# Side-chain substitutions in a nanobody against a Bacteroidota CYTH domain-containing protein

The target was a CYTH domain-containing protein from Bacteroidota: MEVNDLKSYLKLEIIWRDEHMFELKVTASNKRFSGTTEVYDTSESLYNFAQKLIGFPKDDKQLMYELGKQNGYAFCSLKFYCIDGFGKIGVHIILEDNVNTEFRNEEKSKVKFEIIVEPAAIDNFQKNLLDLSNKQKGIALLYGNDNRLIN

The starting nanobody, numbered sequentially along its chain, was: AVQLQASGGGFVQPGGSLRLSCAASGFVNLLTIMGWFRQAPGKEREFVSAIYWDLSFTYYADSVKGRFTISRDNSKNTVYLQMNSLRAEDTATYYCAAVLRYRGNAVENFDYWGQGTQVTVSS

Predicted starting complex, target first:
């Protein structure tokens, strides 16, 4: 057991960029399973995603943000939705990491799980995403409480 | 592994045009970018053009902008380089290249290389 127990989380970090796009390192954990992949995005696409999260879930009941290609080099799928009438937000996360797997299928990795977050965490996350898209550097971090609804 | 097969080189007069093709086979689903480099006698291999596999972003060396166009055939694993307004300075062996994880257009960033195809621009 780690000295610091980590919460459930989703983290996006820009680790490289050029004149068209940047590389995002996406890390997520539900405290039992975790995964990391690297995908490419643009400032416009990331900005639009961040804008849709402002005030979520006001008019939109779900949002999706997908990067990369299923069964390609890497893939990231994030789906945000309301779980119940009490404000709990589900974030369904799929990450694939298939870079350097051309020799052995056993080296392919995939995680698929949900984290559960509060609307206040979404508000902080979208602000961080706006900064990330504008500065093309830094980290956006979303903490959750649980990987399932609690009694 | 990824295999790359370049073709379409030849002789052409200044101002002429050629179209190069690069067919990819093997683990092509893992590619992020394909492109072209060239090497003239006595010179280092230099970047010409590249196309990002999924989003069709294109990259060009300054020396070829406006004259060369890179494109991809969605139904085939093939990248094309249309070379127009050719000049004597474009004479070189052209190499197709590809990489799984793109980090810029330097030669050392590309993992897979095809055999060269000769382009000669002469009167």

All structures and binding effects described here were computed rather than measured, and may be mistaken.

## Design 1: D54G and Y102P

Together, D54G in CDR2 and Y102P in CDR3 were expected to reduce affinity relative to the starting design, which remained the running best. Asp54 had only grazed the target's Lys69, whereas Tyr102 had rested against its Trp16 and Met21. Proline kept a backbone hydrogen bond to target Tyr40 but lost Trp16, and the binder's hydrogen bonds to target Asp18 and His20 also disappeared. The cost could not be assigned to either substitution alone.

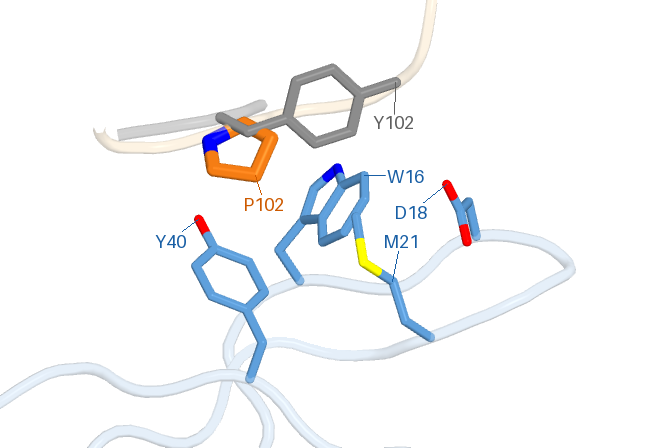
Y102P, with the old side chain in gray, the new one in orange, and target Trp16, Asp18, Met21 and Tyr40 in blue. Dashes in these pictures mark polar contacts in a single prediction; the discussion ignores those that don't recur across predictions.

## Design 2: Y59R

The calculation disfavored Y59R in CDR2, and it was dropped. Tyr59 had lain along the target loop of Asp18, Glu19 and His20, hydrogen-bonding to Asp18. Arginine formed a salt bridge with Asp18, but its neighbors suffered: binder Phe57 lost target Thr42, and binder Thr58 lost its backbone hydrogen bond to His20. The new charge pair apparently did not make up for an altered fit along the loop.

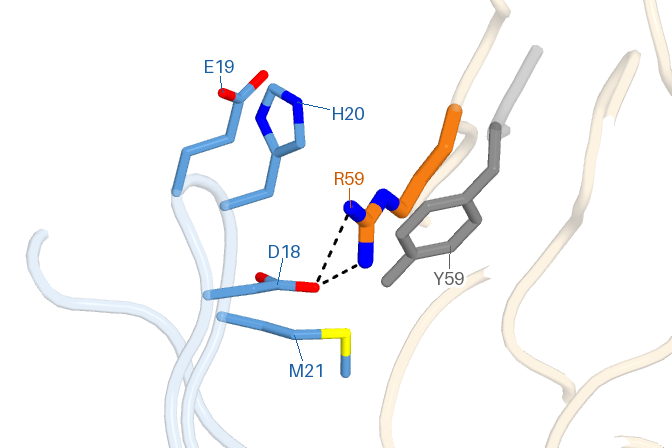
Y59R beside target Asp18, Glu19, His20 and Met21.

## Design 3: Y102F

With Y102F, the nanobody was predicted to bind about as well as before, so the running best stood. Phenylalanine gave up the target's Met21 but preserved the contact with its Trp16 and the backbone hydrogen bond to its Tyr40. The tyrosine hydroxyl therefore seemed to contribute little.

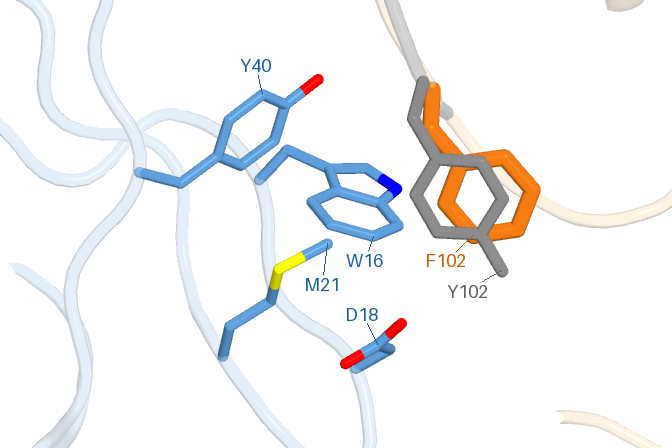
Y102F with target Trp16, Asp18, Met21 and Tyr40.

## Design 4: Y102V

Y102V was expected to reduce affinity greatly and was not kept. Where tyrosine had engaged target Trp16, Met21 and Tyr40, the valine design could not be placed reliably, leaving no new contacts to interpret. A short, β-branched side chain was plausibly a poor replacement for a broad ring against tryptophan.

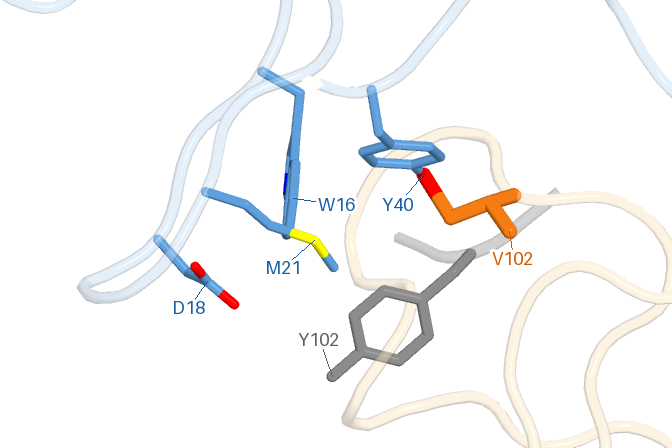
Y102V shown with target Trp16, Asp18, Met21 and Tyr40.

## Design 5: N29S

The CDR1 substitution N29S left predicted affinity essentially unchanged, and Asn29 stayed. Asparagine had only brushed the target loop bearing Lys69, Asn71, Gly72 and Tyr73, and the shorter serine made no lasting contact. There was apparently little to lose here.

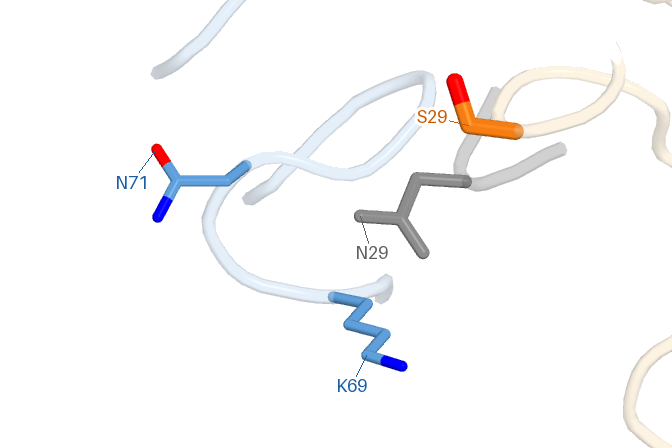
N29S near target Lys69 and Asn71.

## Design 6: S56G

The calculation was indifferent to S56G in CDR2, which was not carried forward. Neither serine nor glycine engaged the target consistently. A salt bridge appeared elsewhere, between binder Arg101 and target Glu38, without an evident benefit.

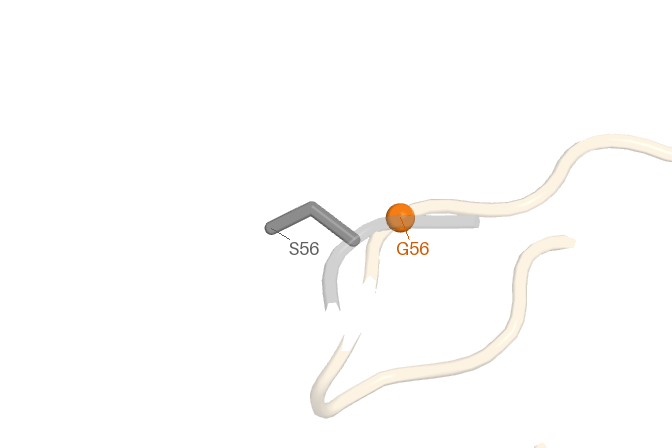
S56G, with no target residue near enough to be drawn.

## Design 7: F57I

F57I in CDR2 was expected to enhance affinity, and this design became the running best. Phe57 had touched target His20, Met21 and Thr42. Isoleucine retained His20 and Met21 only, and the backbone hydrogen bond from binder Thr58 to His20 was lost. A compact hydrophobic side chain may have sat more comfortably against these loops, although the contacts alone did not explain the gain.

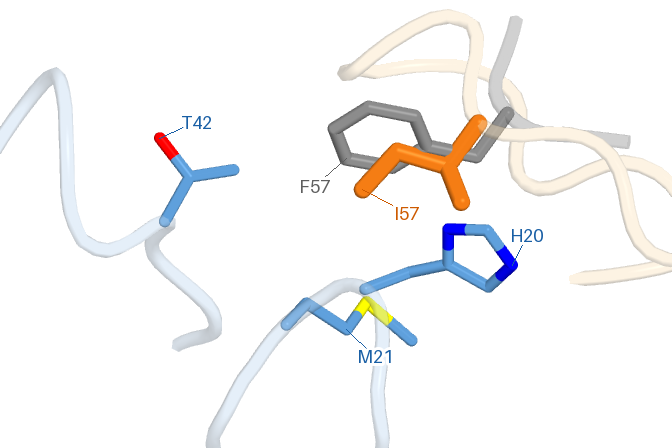
F57I against target His20, Met21 and Thr42.

## Design 8: R101K

Added to the Ile57 design, R101K in CDR3 was predicted to bind neither better nor worse, and arginine was retained. Arg101 had paired with target Glu23 and leaned on target Tyr73. Lysine left Tyr73 but formed salt bridges with the target's Glu23 and Glu38. Either positively charged side chain seemed to suit these acidic strand residues.

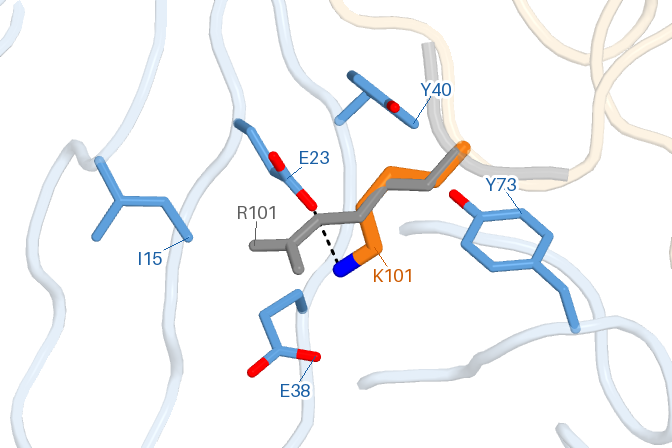
R101K among target Ile15, Glu23, Glu38, Tyr40 and Tyr73.

## Design 9: Y59N

Y59N made no appreciable difference to expected affinity and was not adopted. Asparagine stayed against target His20 but gave up tyrosine's packing and hydrogen bond with target Asp18. That bond thus looked dispensable, at least alongside Ile57, suggesting that arginine's earlier penalty came from its length or charge.

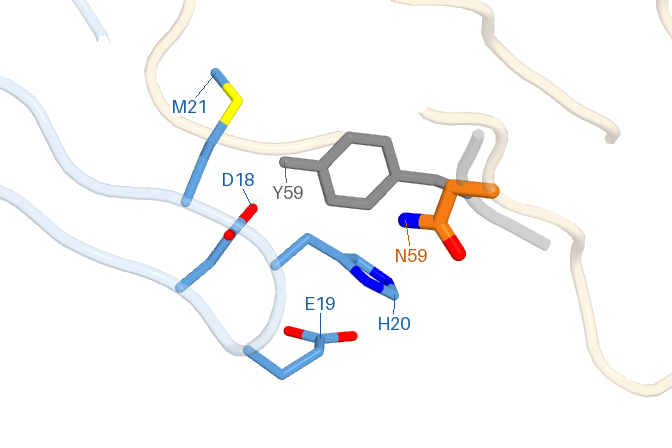
Y59N beside target Asp18, Glu19, His20 and Met21.

## Design 10: Y102V alongside Ile57

In the Ile57 background, Y102V was strongly disfavored by the calculation, and the running best was unchanged. Valine lost tyrosine's contacts with target Trp16 and Met21 and its backbone hydrogen bond, merely skimming the target's Glu23 and Tyr40. The disruption spread, as binder Ile57, Leu100 and Arg103 parted from target Met21, Tyr73 and Trp16, respectively. Position 102 appeared to influence how the surrounding interface was seated.

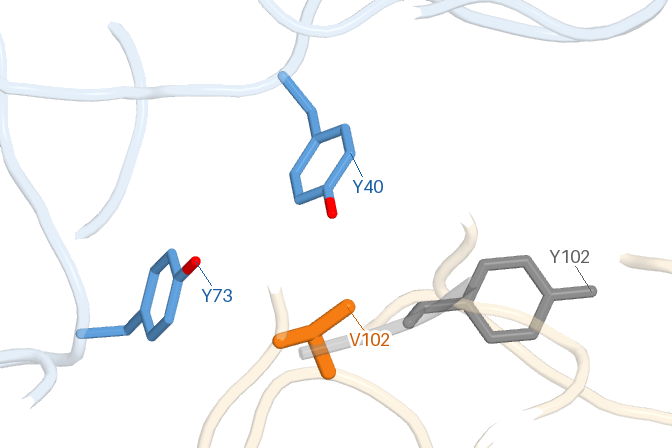
Y102V near target Tyr40 and Tyr73, with the old binder superimposed on the new pose.

## Design 11: Y102L

The Y102L design was predicted to bind far worse and was set aside. Leucine maintained the backbone hydrogen bond to target Tyr40, yet reproduced none of tyrosine's packing against target Trp16 and Met21. Hydrophobicity alone seemed insufficient, probably because a branched aliphatic group cannot offer the flat face of a ring.

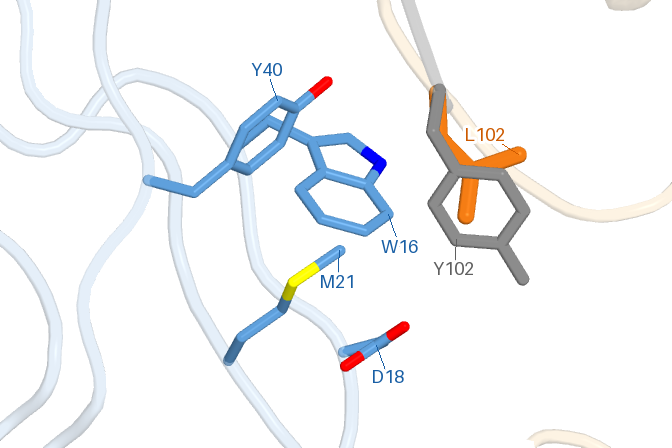
Y102L with target Trp16, Asp18, Met21 and Tyr40.

## Design 12: T32V and Y102P

Combining T32V in CDR1 with Y102P was expected to reduce affinity, and neither was kept. Val32 added target Tyr40 to threonine's contact with target Tyr73. Pro102 held the backbone hydrogen bond to Tyr40 but left the target's Trp16 and Met21, while binder Leu100 and Arg101 drew away from Tyr73. Loss of the aromatic ring was a plausible cause, but neither substitution was examined alone.

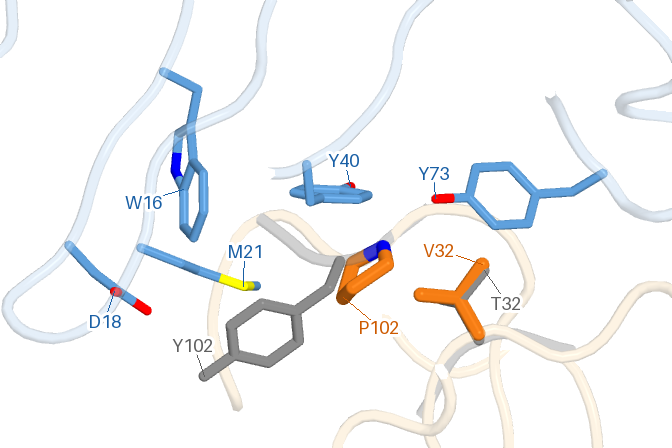
Y102P and T32V with target Trp16, Asp18, Met21, Tyr40 and Tyr73.

## Design 13: Y52H

The calculation favored Y52H in CDR2, which joined Ile57 in the running best. Tyr52 had contacted target Met21 and Tyr40, whereas histidine kept only Met21 in this model. No new contact accounted for the improvement, though the smaller ring may have been easier to accommodate.

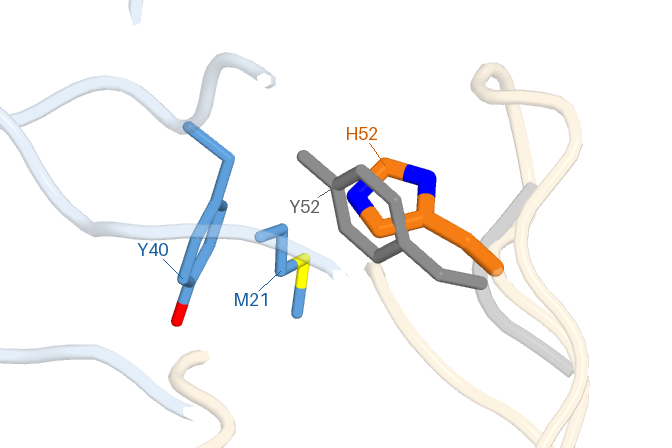
Y52H next to target Met21 and Tyr40.

## Design 14: I57F

With His52 in place, the reversion I57F was predicted to bind worse, so isoleucine stayed. Ile57 had contacted only target His20 in this background. Phenylalanine also reached the target's Met21 and Thr42, but nearby binder Leu55 lost its hold on target Tyr40. As in design 7, the side chain with the wider footprint was the less favored.

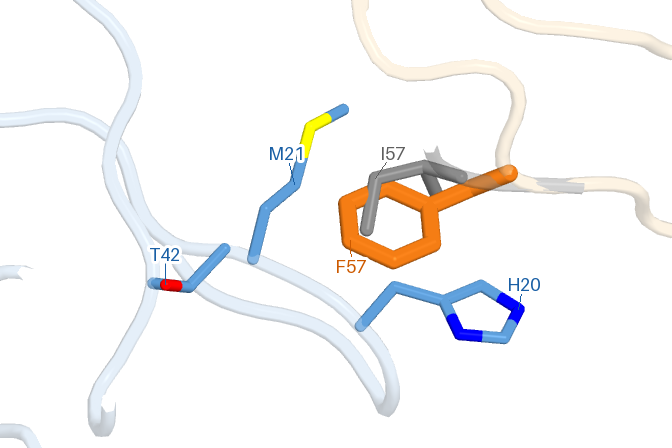
I57F against target His20, Met21 and Thr42.

## Design 15: I57Q

I57Q was expected to reduce affinity and was discarded. Glutamine kept isoleucine's contact with target His20 and extended to target Thr42, while binder Leu55 gained the target's Met21 and Asp41. Partly burying a polar amide without a compensating hydrogen bond may have outweighed the added packing.

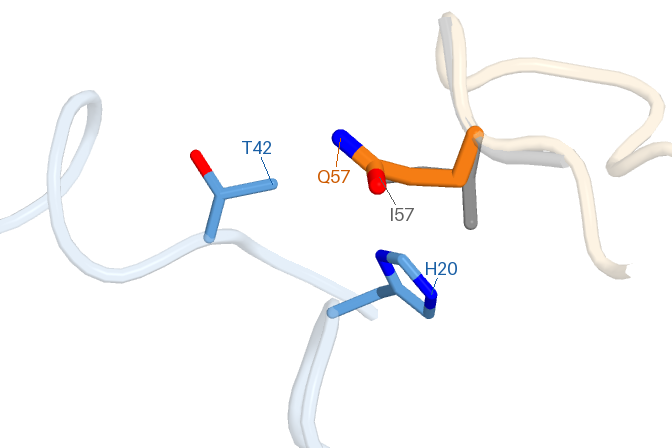
I57Q beside target His20 and Thr42.

## Design 16: I33A and I57F

The design pairing I33A in CDR1 with I57F was predicted to bind better and became the running best. Ile33 had scarcely reached target Met21, and alanine made no persistent contact. Phe57 again met the target's His20, Met21 and Thr42.

Because I57F alone had been disfavored in the same background, the gain pointed to I33A, at least in company with Phe57. Its effect was probably indirect, through a resettling of CDR1. Binder Phe27 moved from target Glu102 to Phe103, binder Leu30 also reached Phe103, and binder Thr32 gained target Tyr40. Meanwhile, binder Ala1 and Leu100 lost contacts with target Glu102 and Tyr73, respectively.

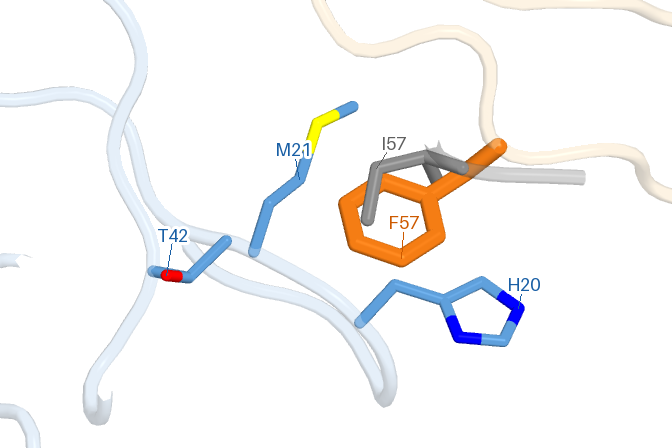
The I57F substitution of this pair, with target His20, Met21 and Thr42.

## Design 17: Y102A

Y102A was disfavored by the calculation, and tyrosine was retained. Alanine preserved the backbone hydrogen bond to target Tyr40 but could not reach the target's Trp16 or Met21. The penalty was milder than for valine or leucine, perhaps because a gap was easier to tolerate than ill-fitting branches, although the backgrounds differed.

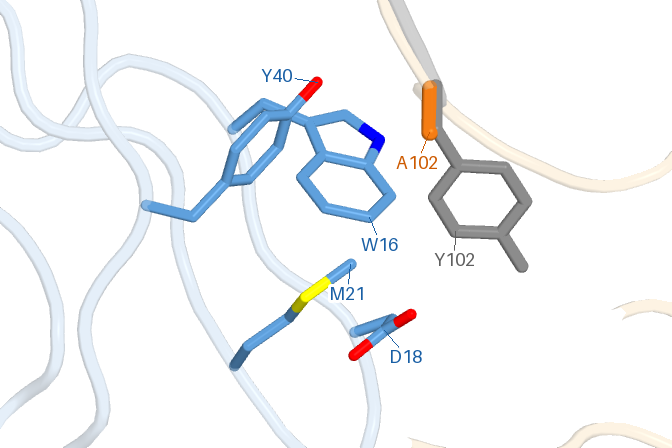
Y102A with target Trp16, Asp18, Met21 and Tyr40.

## The final design

Design 16 was the best overall and was predicted to bind far better than the starting nanobody, with a confidently modelled interface. Since position 57 had returned to phenylalanine, it differed from the start only by I33A and Y52H.

Its sequence was: AVQLQASGGGFVQPGGSLRLSCAASGFVNLLTAMGWFRQAPGKEREFVSAIHWDLSFTYYADSVKGRFTISRDNSKNTVYLQMNSLRAEDTATYYCAAVLRYRGNAVENFDYWGQGTQVTVSS

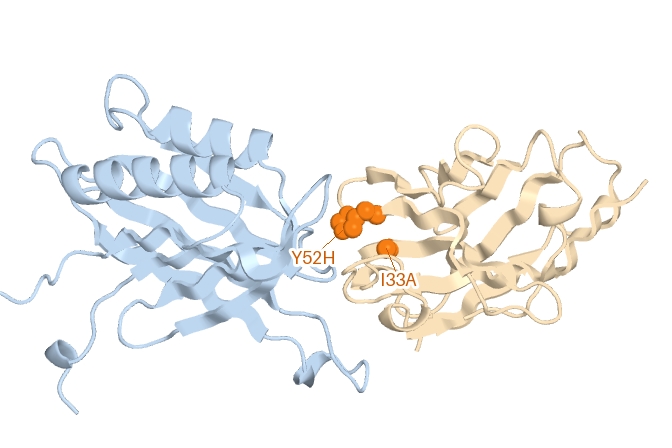
The final complex, with the target in pale blue, the binder in pale orange, and side chains that differ from the start as orange spheres.

## What this target wanted from a binder

The predictions most clearly favored an aromatic ring at binder position 102, lying against target Trp16 while the backbone bonded to target Tyr40. Tyrosine and phenylalanine both served. Valine and leucine were the residues most to be avoided, and alanine and both proline-containing designs were also disfavored. On either side, binder Arg101 and Arg103 supplied positive charge to the target's acidic patch of Glu23 and Glu38, with lysine an acceptable alternative at 101.

In CDR2, facing target His20, Met21 and Tyr40, the calculation preferred histidine to tyrosine at 52, and isoleucine to phenylalanine or glutamine as a single change at 57. Position 59 accepted tyrosine or asparagine, but arginine was disfavored despite its salt bridge. In CDR1, a small alanine was favored at 33 alongside Phe57; its combination with Ile57 was not examined. Overall, the predictions favored keeping the aromatic and basic residues of CDR3 and trimming bulk at selected positions nearby, and they often disfavored substitutions that added contacts.